Biochemist: The target is a bacterial GIY-YIG nuclease family protein, with this sequence: MADQDLMMVREIANELGRSKSHIHRVVERLGIEILKQKGERTRGQIAHFIRADDYPRILEDLTPSSDEESAHEALHGTGSFYLICLEPDLDPNRFKVGFGADVNERLRRHKTSAPFARIIKTWPCKALWEKTAIDCVSQGCERLHTEVFRAENIGDVLGRGDSFFGLMPEPMDSEP

The starting binder is a nanobody, numbered sequentially along its chain: EVQLVESGGGLVQAGGSLRLSCVASGIDFGEYPSAWYRQPPGNERDWVATIGESRTVSADSVKGRFTVSRDNAKNTLYLQMNSLEPEDTATYYCWDAQNDIWGQGTLVTVSS

Folding the sequences together gives this model.
Amino acid sequence: MADQDLMMVREIANELGRSKSHIHRVVERLGIEILKQKGERTRGQIAHFIRADDYPRILEDLTPSSDEESAHEALHGTGSFYLICLEPDLDPNRFKVGFGADVNERLRRHKTSAPFARIIKTWPCKALWEKTAIDCVSQGCERLHTEVFRAENIGDVLGRGDSFFGLMPEPMDSEP
Amino acid sequence: EVQLVESGGGLVQAGGSLRLSCVASGIDFGEYPSAWYRQPPGNERDWVATIGESRTVSADSVKGRFTVSRDNAKNTLYLQMNSLEPEDTATYYCWDAQNDIWGQGTLVTVSS
């Protein structure tokens, strides 16, 4: 198959103003074959391509037709993983972790019951990574509630977060 | 379609070693981070290690005993487990960060 008959998924996403994640979901839903190639176009990295003949099918699918597609996109969105200390002065090792598109809104809701709550750090994150990120940073911590933990040293939790997200790719879906 | 298949599990005595494999199709391990997890019988899933492009991060409980590696030509992720202890008994899973998918798992049983 000649390279001129192929379109790179990353370039398709950029041209259409959508995330790579969104284009991959559309490709999967439509049953379009993903081709893996590397060469000069990809600077020696393996990248995902589709046949150019399949591109119009992607364009047609992206035409808004129902609210179900909007709900599907919300499930796969991007945002930030946050580490919030609920009582920084009295219980500095009790913390909450999670994911949100708007971390300031999440903090505001927590301040209803924890008025001194403070964001310790955020990391760019995809929604799909939330559970595994929580598992990593909370390892060895006492679970107090669903997403609330007590560490022996909150610095270790912060360090695990830095290490975990340092291995993750940039969340391309974080762009509007 | 994206698919992950783990293998290499089995019964081993304490102090022994095993190497687990995870073969992927539909994704390229060298392009996106991958991870090993384990679920001990009757317990929640525990993170074991994540491998990025060239670096790994491992849980404290397995540092020095477990080594993660990747063979991009075979699109295979490996977990070398040494100095196994009964506490390492679990079903081991590999996980793909791009698609949030898991393999079926491979059971490791460490006897005393």

Structural biologist: All structures and mutation effects here are computed predictions, not measurements.

Biochemist: If the starting binder acquires V57E, which way would binding move?

Structural biologist: Downward, the prediction says. V57 in CDR2 rests against the target's S163 and L167, whereas the mutant has no reliable placement. A charged side chain probably suits that partly greasy helical surface poorly.

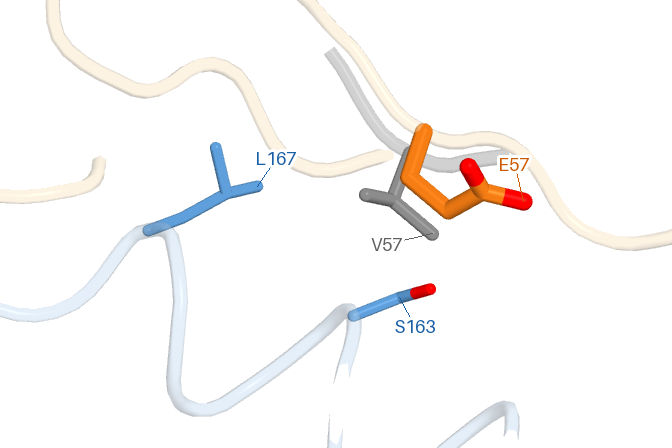
V57E near the target's S163 and L167, with the old side chain gray, the new one orange and target residues blue. Dashes in these pictures mark polar contacts in a single prediction; a bond that most other predictions lack is treated as absent in the text.

Biochemist: What happens to affinity with D100Q?

Structural biologist: Predicted affinity rises, making this the current lead. D100 in CDR3 lies against the target's L128, while glutamine only grazes L128 and K131. The binder shifts, however: its T50 gains a hydrogen bond to the target's T132, its D60 a backbone hydrogen bond to Q139, and its W102 a contact with K131. The benefit may come from that repositioning.

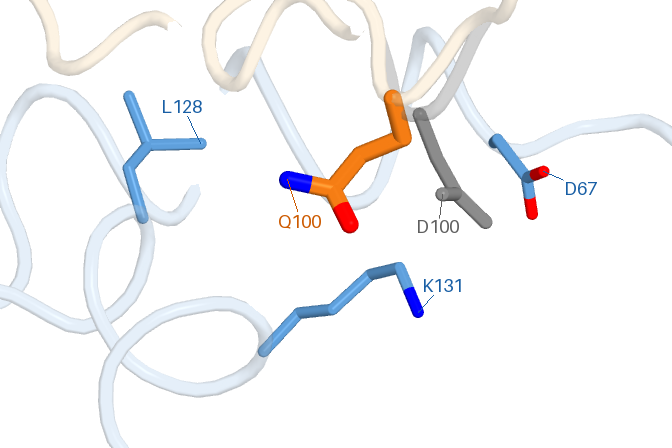
D100Q with the target's D67, L128 and K131.

Biochemist: Is Y32L expected to increase affinity?

Structural biologist: No, a large decrease is expected. Y32 in CDR1 leans on the target's L128, and with leucine the complex becomes uncertain. Leucine is also hydrophobic, so the ring's shape or reach may be what matters.

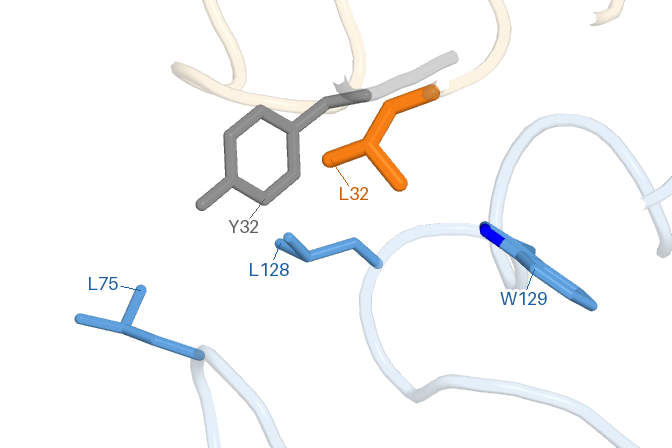
Y32L with the target's L75, L128 and W129.

Biochemist: Does R55I help, hurt or do neither?

Structural biologist: It hurts predicted binding. R55 in CDR2 hydrogen-bonds to the backbone of the target's G166 and lies along L167. Isoleucine's side chain cannot make that bond, which may be why no dependable arrangement emerges.

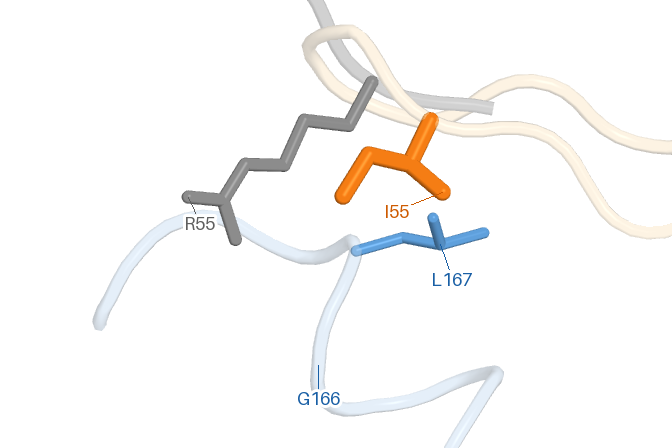
R55I with the target's G166 and L167.

Biochemist: Suppose the current lead acquires A97N. Where does binding go?

Structural biologist: Sharply downward, by prediction. A97 in CDR3 just brushes the target's L128, and the mutant cannot be placed with confidence. A larger, polar group may be hard to accommodate there.

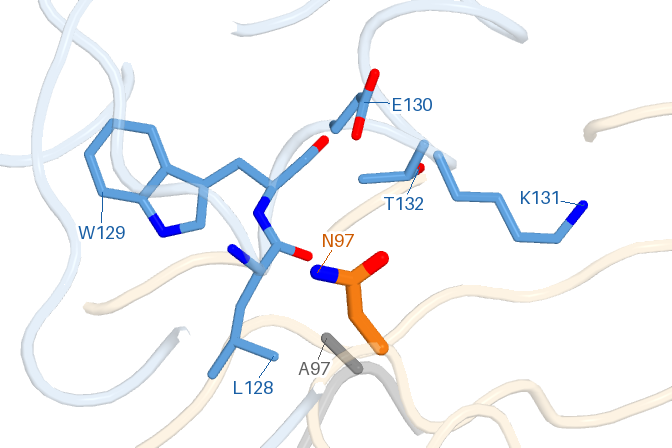
A97N with the target's L128 through T132.

Biochemist: What does Q98V do to affinity?

Structural biologist: Computed affinity holds about steady, so Q98 stays. This CDR3 glutamine skims the target's L128, and valine skims both L75 and L128. Such glancing contacts seem to contribute little.

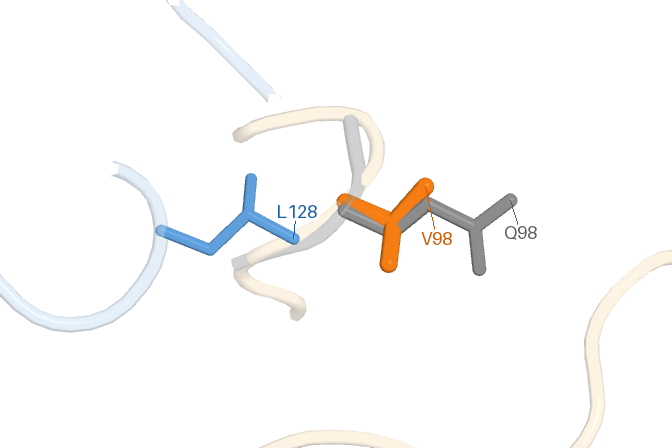
Q98V with the target's L128.

Biochemist: Should we expect higher affinity from P33L?

Structural biologist: Yes, a large increase is expected, and this mutant becomes the current lead. Proline in CDR1 contacts the target's W129; leucine keeps that contact and also reaches M168. It plausibly fills the hydrophobic space between them better.

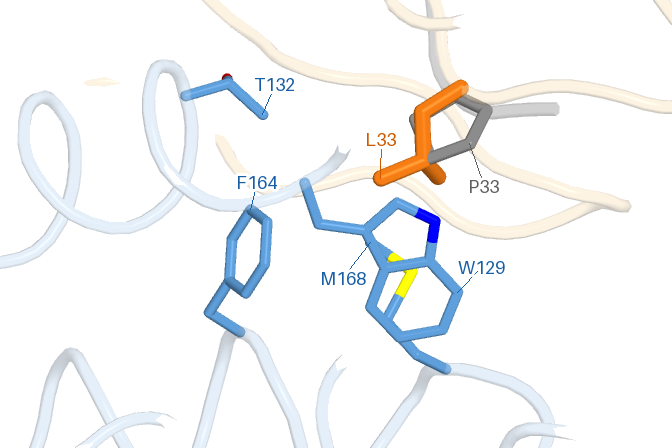
P33L with the target's W129, T132, F164 and M168.

Biochemist: How do you rate R55L?

Structural biologist: It hurts badly in the prediction, leaving no trustworthy complex. In the current lead's model R55 only grazes the target's L167, which hardly explains the loss. As with isoleucine, arginine's length or polar tip may be missed.

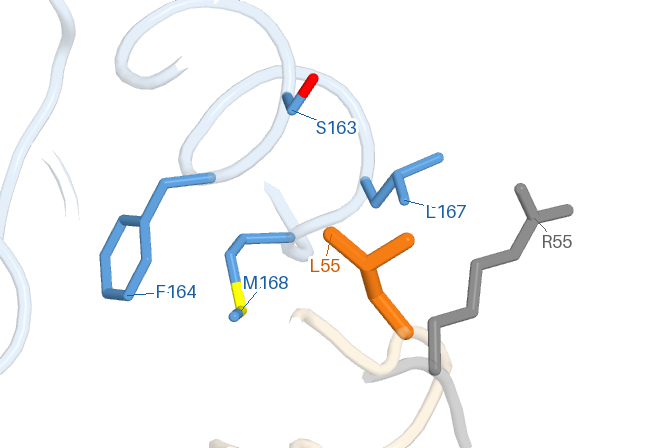
R55L with the target's S163, F164, L167 and M168.

Biochemist: Which way would binding move with S54G?

Structural biologist: Probably nowhere; the prediction stays about flat. Neither serine nor glycine at this CDR2 position makes lasting contact with the target, and the current lead keeps serine.

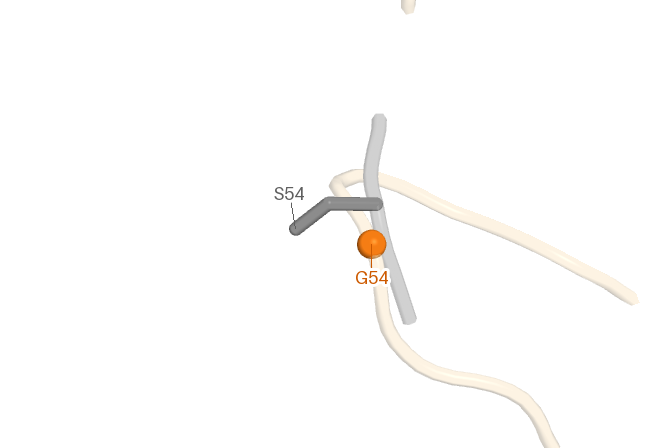
S54G, with no target residue close enough to draw.

Biochemist: What happens to affinity when Q100H is introduced?

Structural biologist: Modelled affinity falls steeply. In the current lead, Q100 now nestles against the target's L128 and hydrogen-bonds to its backbone. Histidine holds no consistent contact, perhaps because its rigid ring cannot reach where glutamine's flexible amide does.

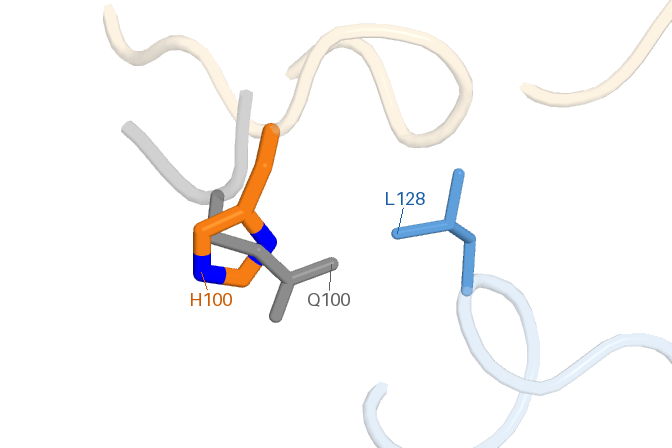
Q100H with the target's L128.

Biochemist: Is L33F expected to raise affinity?

Structural biologist: No, a large drop is expected. Phenylalanine keeps leucine's contacts with the target's W129 and M168 and adds T132 and F164. The binder's W95 also gains a hydrogen bond to T132, but its W47 and T50 lose theirs, and its V57 comes away from the target's F164. The ring seems too bulky, making contacts at its neighbors' expense.

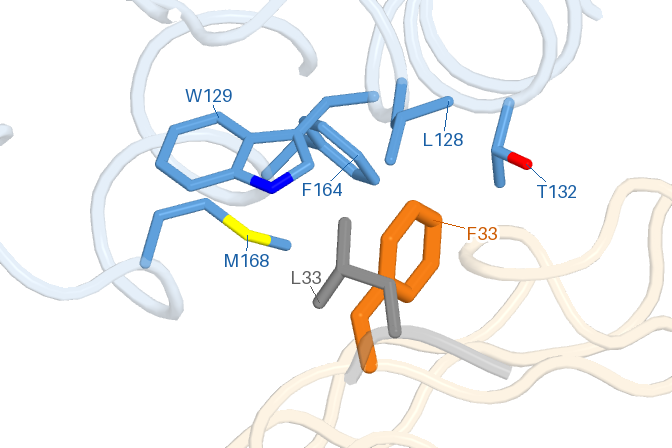
L33F with the target's L128, W129, T132, F164 and M168.

Biochemist: Is A97G helpful, harmful or neutral?

Structural biologist: Very harmful to predicted binding. Alanine and glycine both lightly touch the target's L128, so the contacts don't explain it. Glycine might loosen CDR3 or leave a small void.

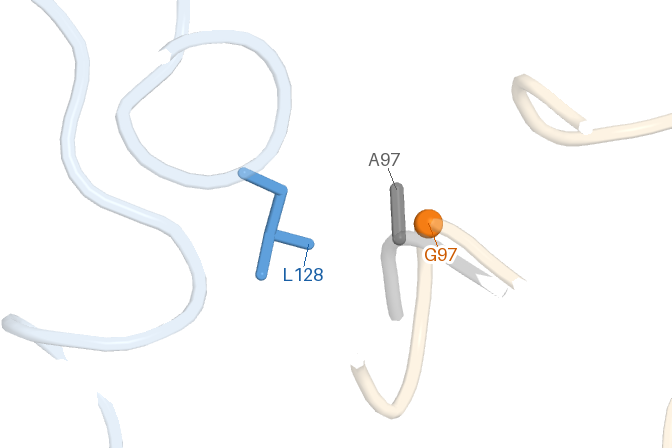
A97G with the target's L128.

Biochemist: If the current lead takes A97Y instead, where would binding go?

Structural biologist: Far downward, the prediction suggests. Alanine's light touch on the target's L128 gives way to an unresolved binding mode. Together with asparagine and glycine, this points to a position that suits a methyl group and tolerates little else.

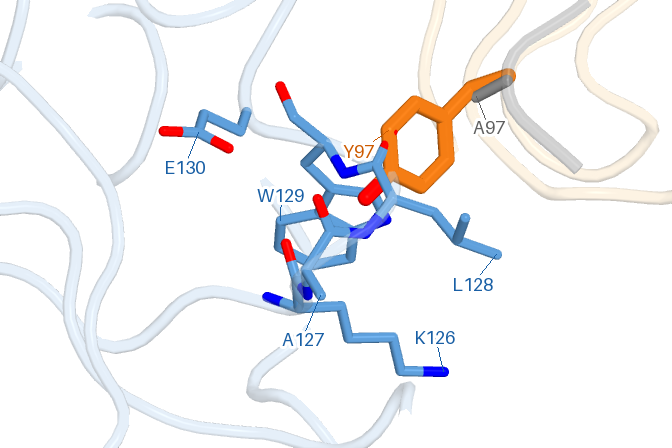
A97Y with the target's K126 through E130.

Biochemist: How does affinity respond to Q100F?

Structural biologist: Predicted affinity falls a long way, and the binder finds no convincing position. Phenylalanine is greasy enough for the target's L128, but its side chain cannot replace glutamine's hydrogen bond to that backbone. Aspartate, histidine and phenylalanine all trail glutamine, suggesting that both reach and hydrogen bonding count.

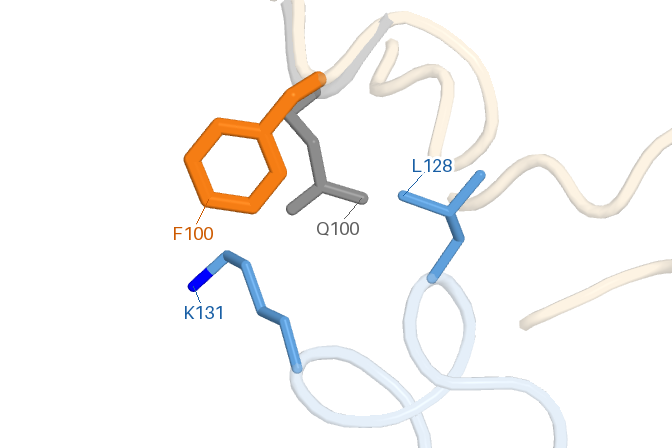
Q100F with the target's L128 and K131.

Biochemist: Is an increase in affinity expected from T56F?

Structural biologist: Yes, an increase is expected, and the current lead now carries F56 alongside L33 and Q100. Threonine and phenylalanine at this CDR2 position both merely graze the target's L167, so the contacts leave the gain unexplained.

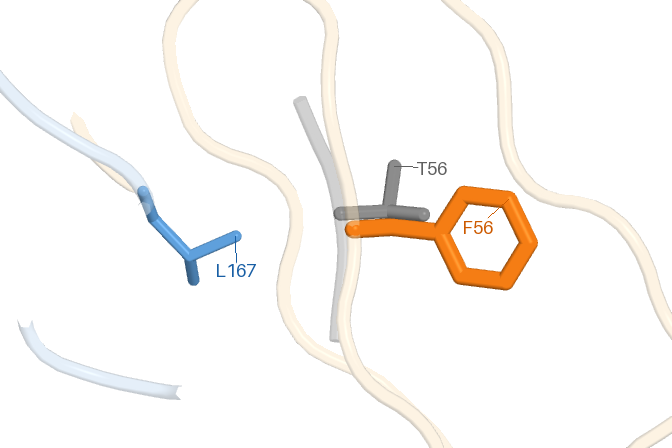
T56F with the target's L167.

Biochemist: What is your rating for S58G?

Structural biologist: Roughly neutral in the prediction, so S58 remains. With either residue, this CDR2 position only brushes Q139 in a target loop, and the hydroxyl appears dispensable.

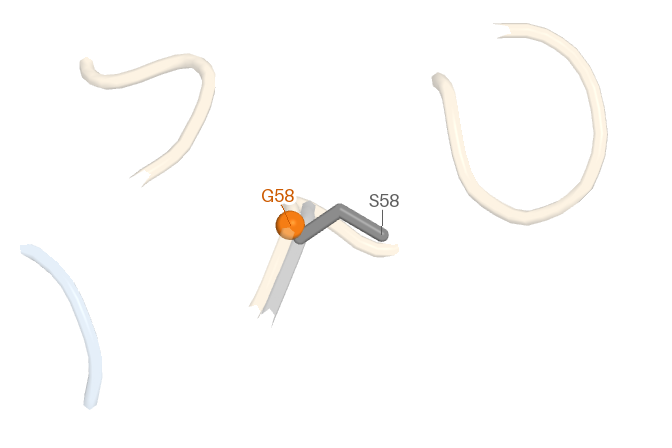
S58G, with no target residue close enough to draw.

Biochemist: Where would binding head with L33N?

Structural biologist: Steeply downward, as modelled. L33 in the current lead sits against the target's W129, F164 and M168, while the mutant has no well-defined fit. Asparagine is close to leucine in size, so the likely problem is a polar amide among hydrophobic side chains.

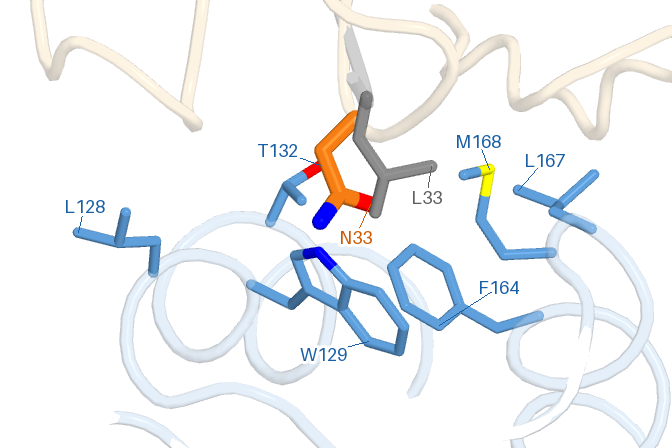
L33N with the target's L128, W129, T132, F164, L167 and M168.

Biochemist: What happens to affinity if R55I goes into the current lead, now with L33 and F56?

Structural biologist: Computed affinity falls, this time by a wide margin. R55 hydrogen-bonds to the backbone of the target's G166 here, and isoleucine again leaves the placement uncertain. The changes nearby evidently don't make arginine expendable.

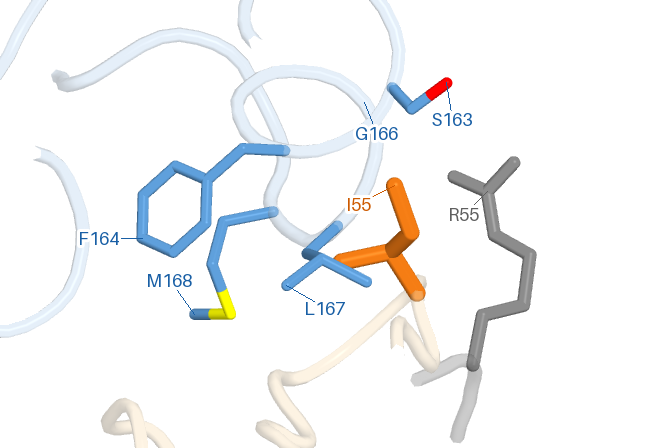
R55I with the target's S163, F164, G166, L167 and M168.

Biochemist: Which design comes out best overall?

Structural biologist: The one combining D100Q, P33L and T56F. It is predicted to bind far better than the starting nanobody, and its modelled interface is confident. Its sequence is: EVQLVESGGGLVQAGGSLRLSCVASGIDFGEYLSAWYRQPPGNERDWVATIGESRFVSADSVKGRFTVSRDNAKNTLYLQMNSLEPEDTATYYCWDAQNQIWGQGTLVTVSS

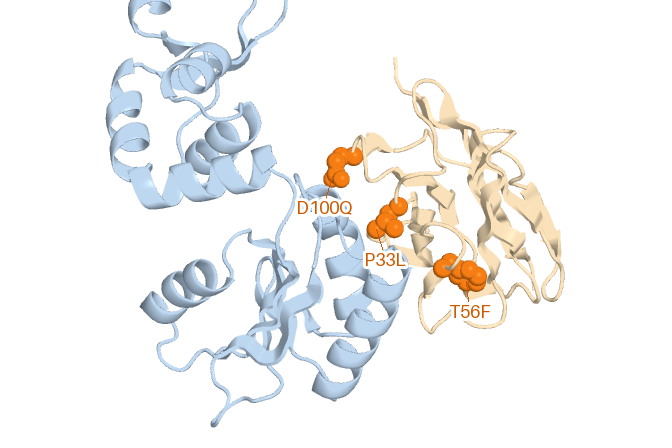
The whole final complex, with the target pale blue, the binder pale orange and side chains that differ from the start as orange spheres.

Biochemist: What does this target want from a binder?

Structural biologist: The predictions favor well-fitted hydrophobic side chains on a mostly helical surface, supported by precisely placed polar groups. Binder position 33 does best with leucine against the target's W129, F164 and M168, while V57 covers the target's S163, F164 and L167. The binder's Q100 and R55 reach the target backbone at L128 and G166, and both positions appear to need a long, flexible hydrogen-bond donor. Alanine is favored at binder position 97, tyrosine over leucine at 32, and phenylalanine over threonine at 56.

Other binder residues contribute in the model but are untested by mutation. Y37 hydrogen-bonds to the target's D135, T50 hydrogen-bonds to T132, and D60 forms a salt bridge with R160 and a backbone hydrogen bond to Q139. The binder's W47 lies against the target's D135 and C136, W95 against K131 and T132, and W102 against K131.

On the binder, the predictions argue against glutamate at 57, phenylalanine or asparagine at 33, branched hydrophobic residues at 55, rings at 100, and either enlarging or shrinking A97. The mutations tried at 54, 58 and 98 make little difference, and extra contacts can be a poor bargain when they cost others nearby.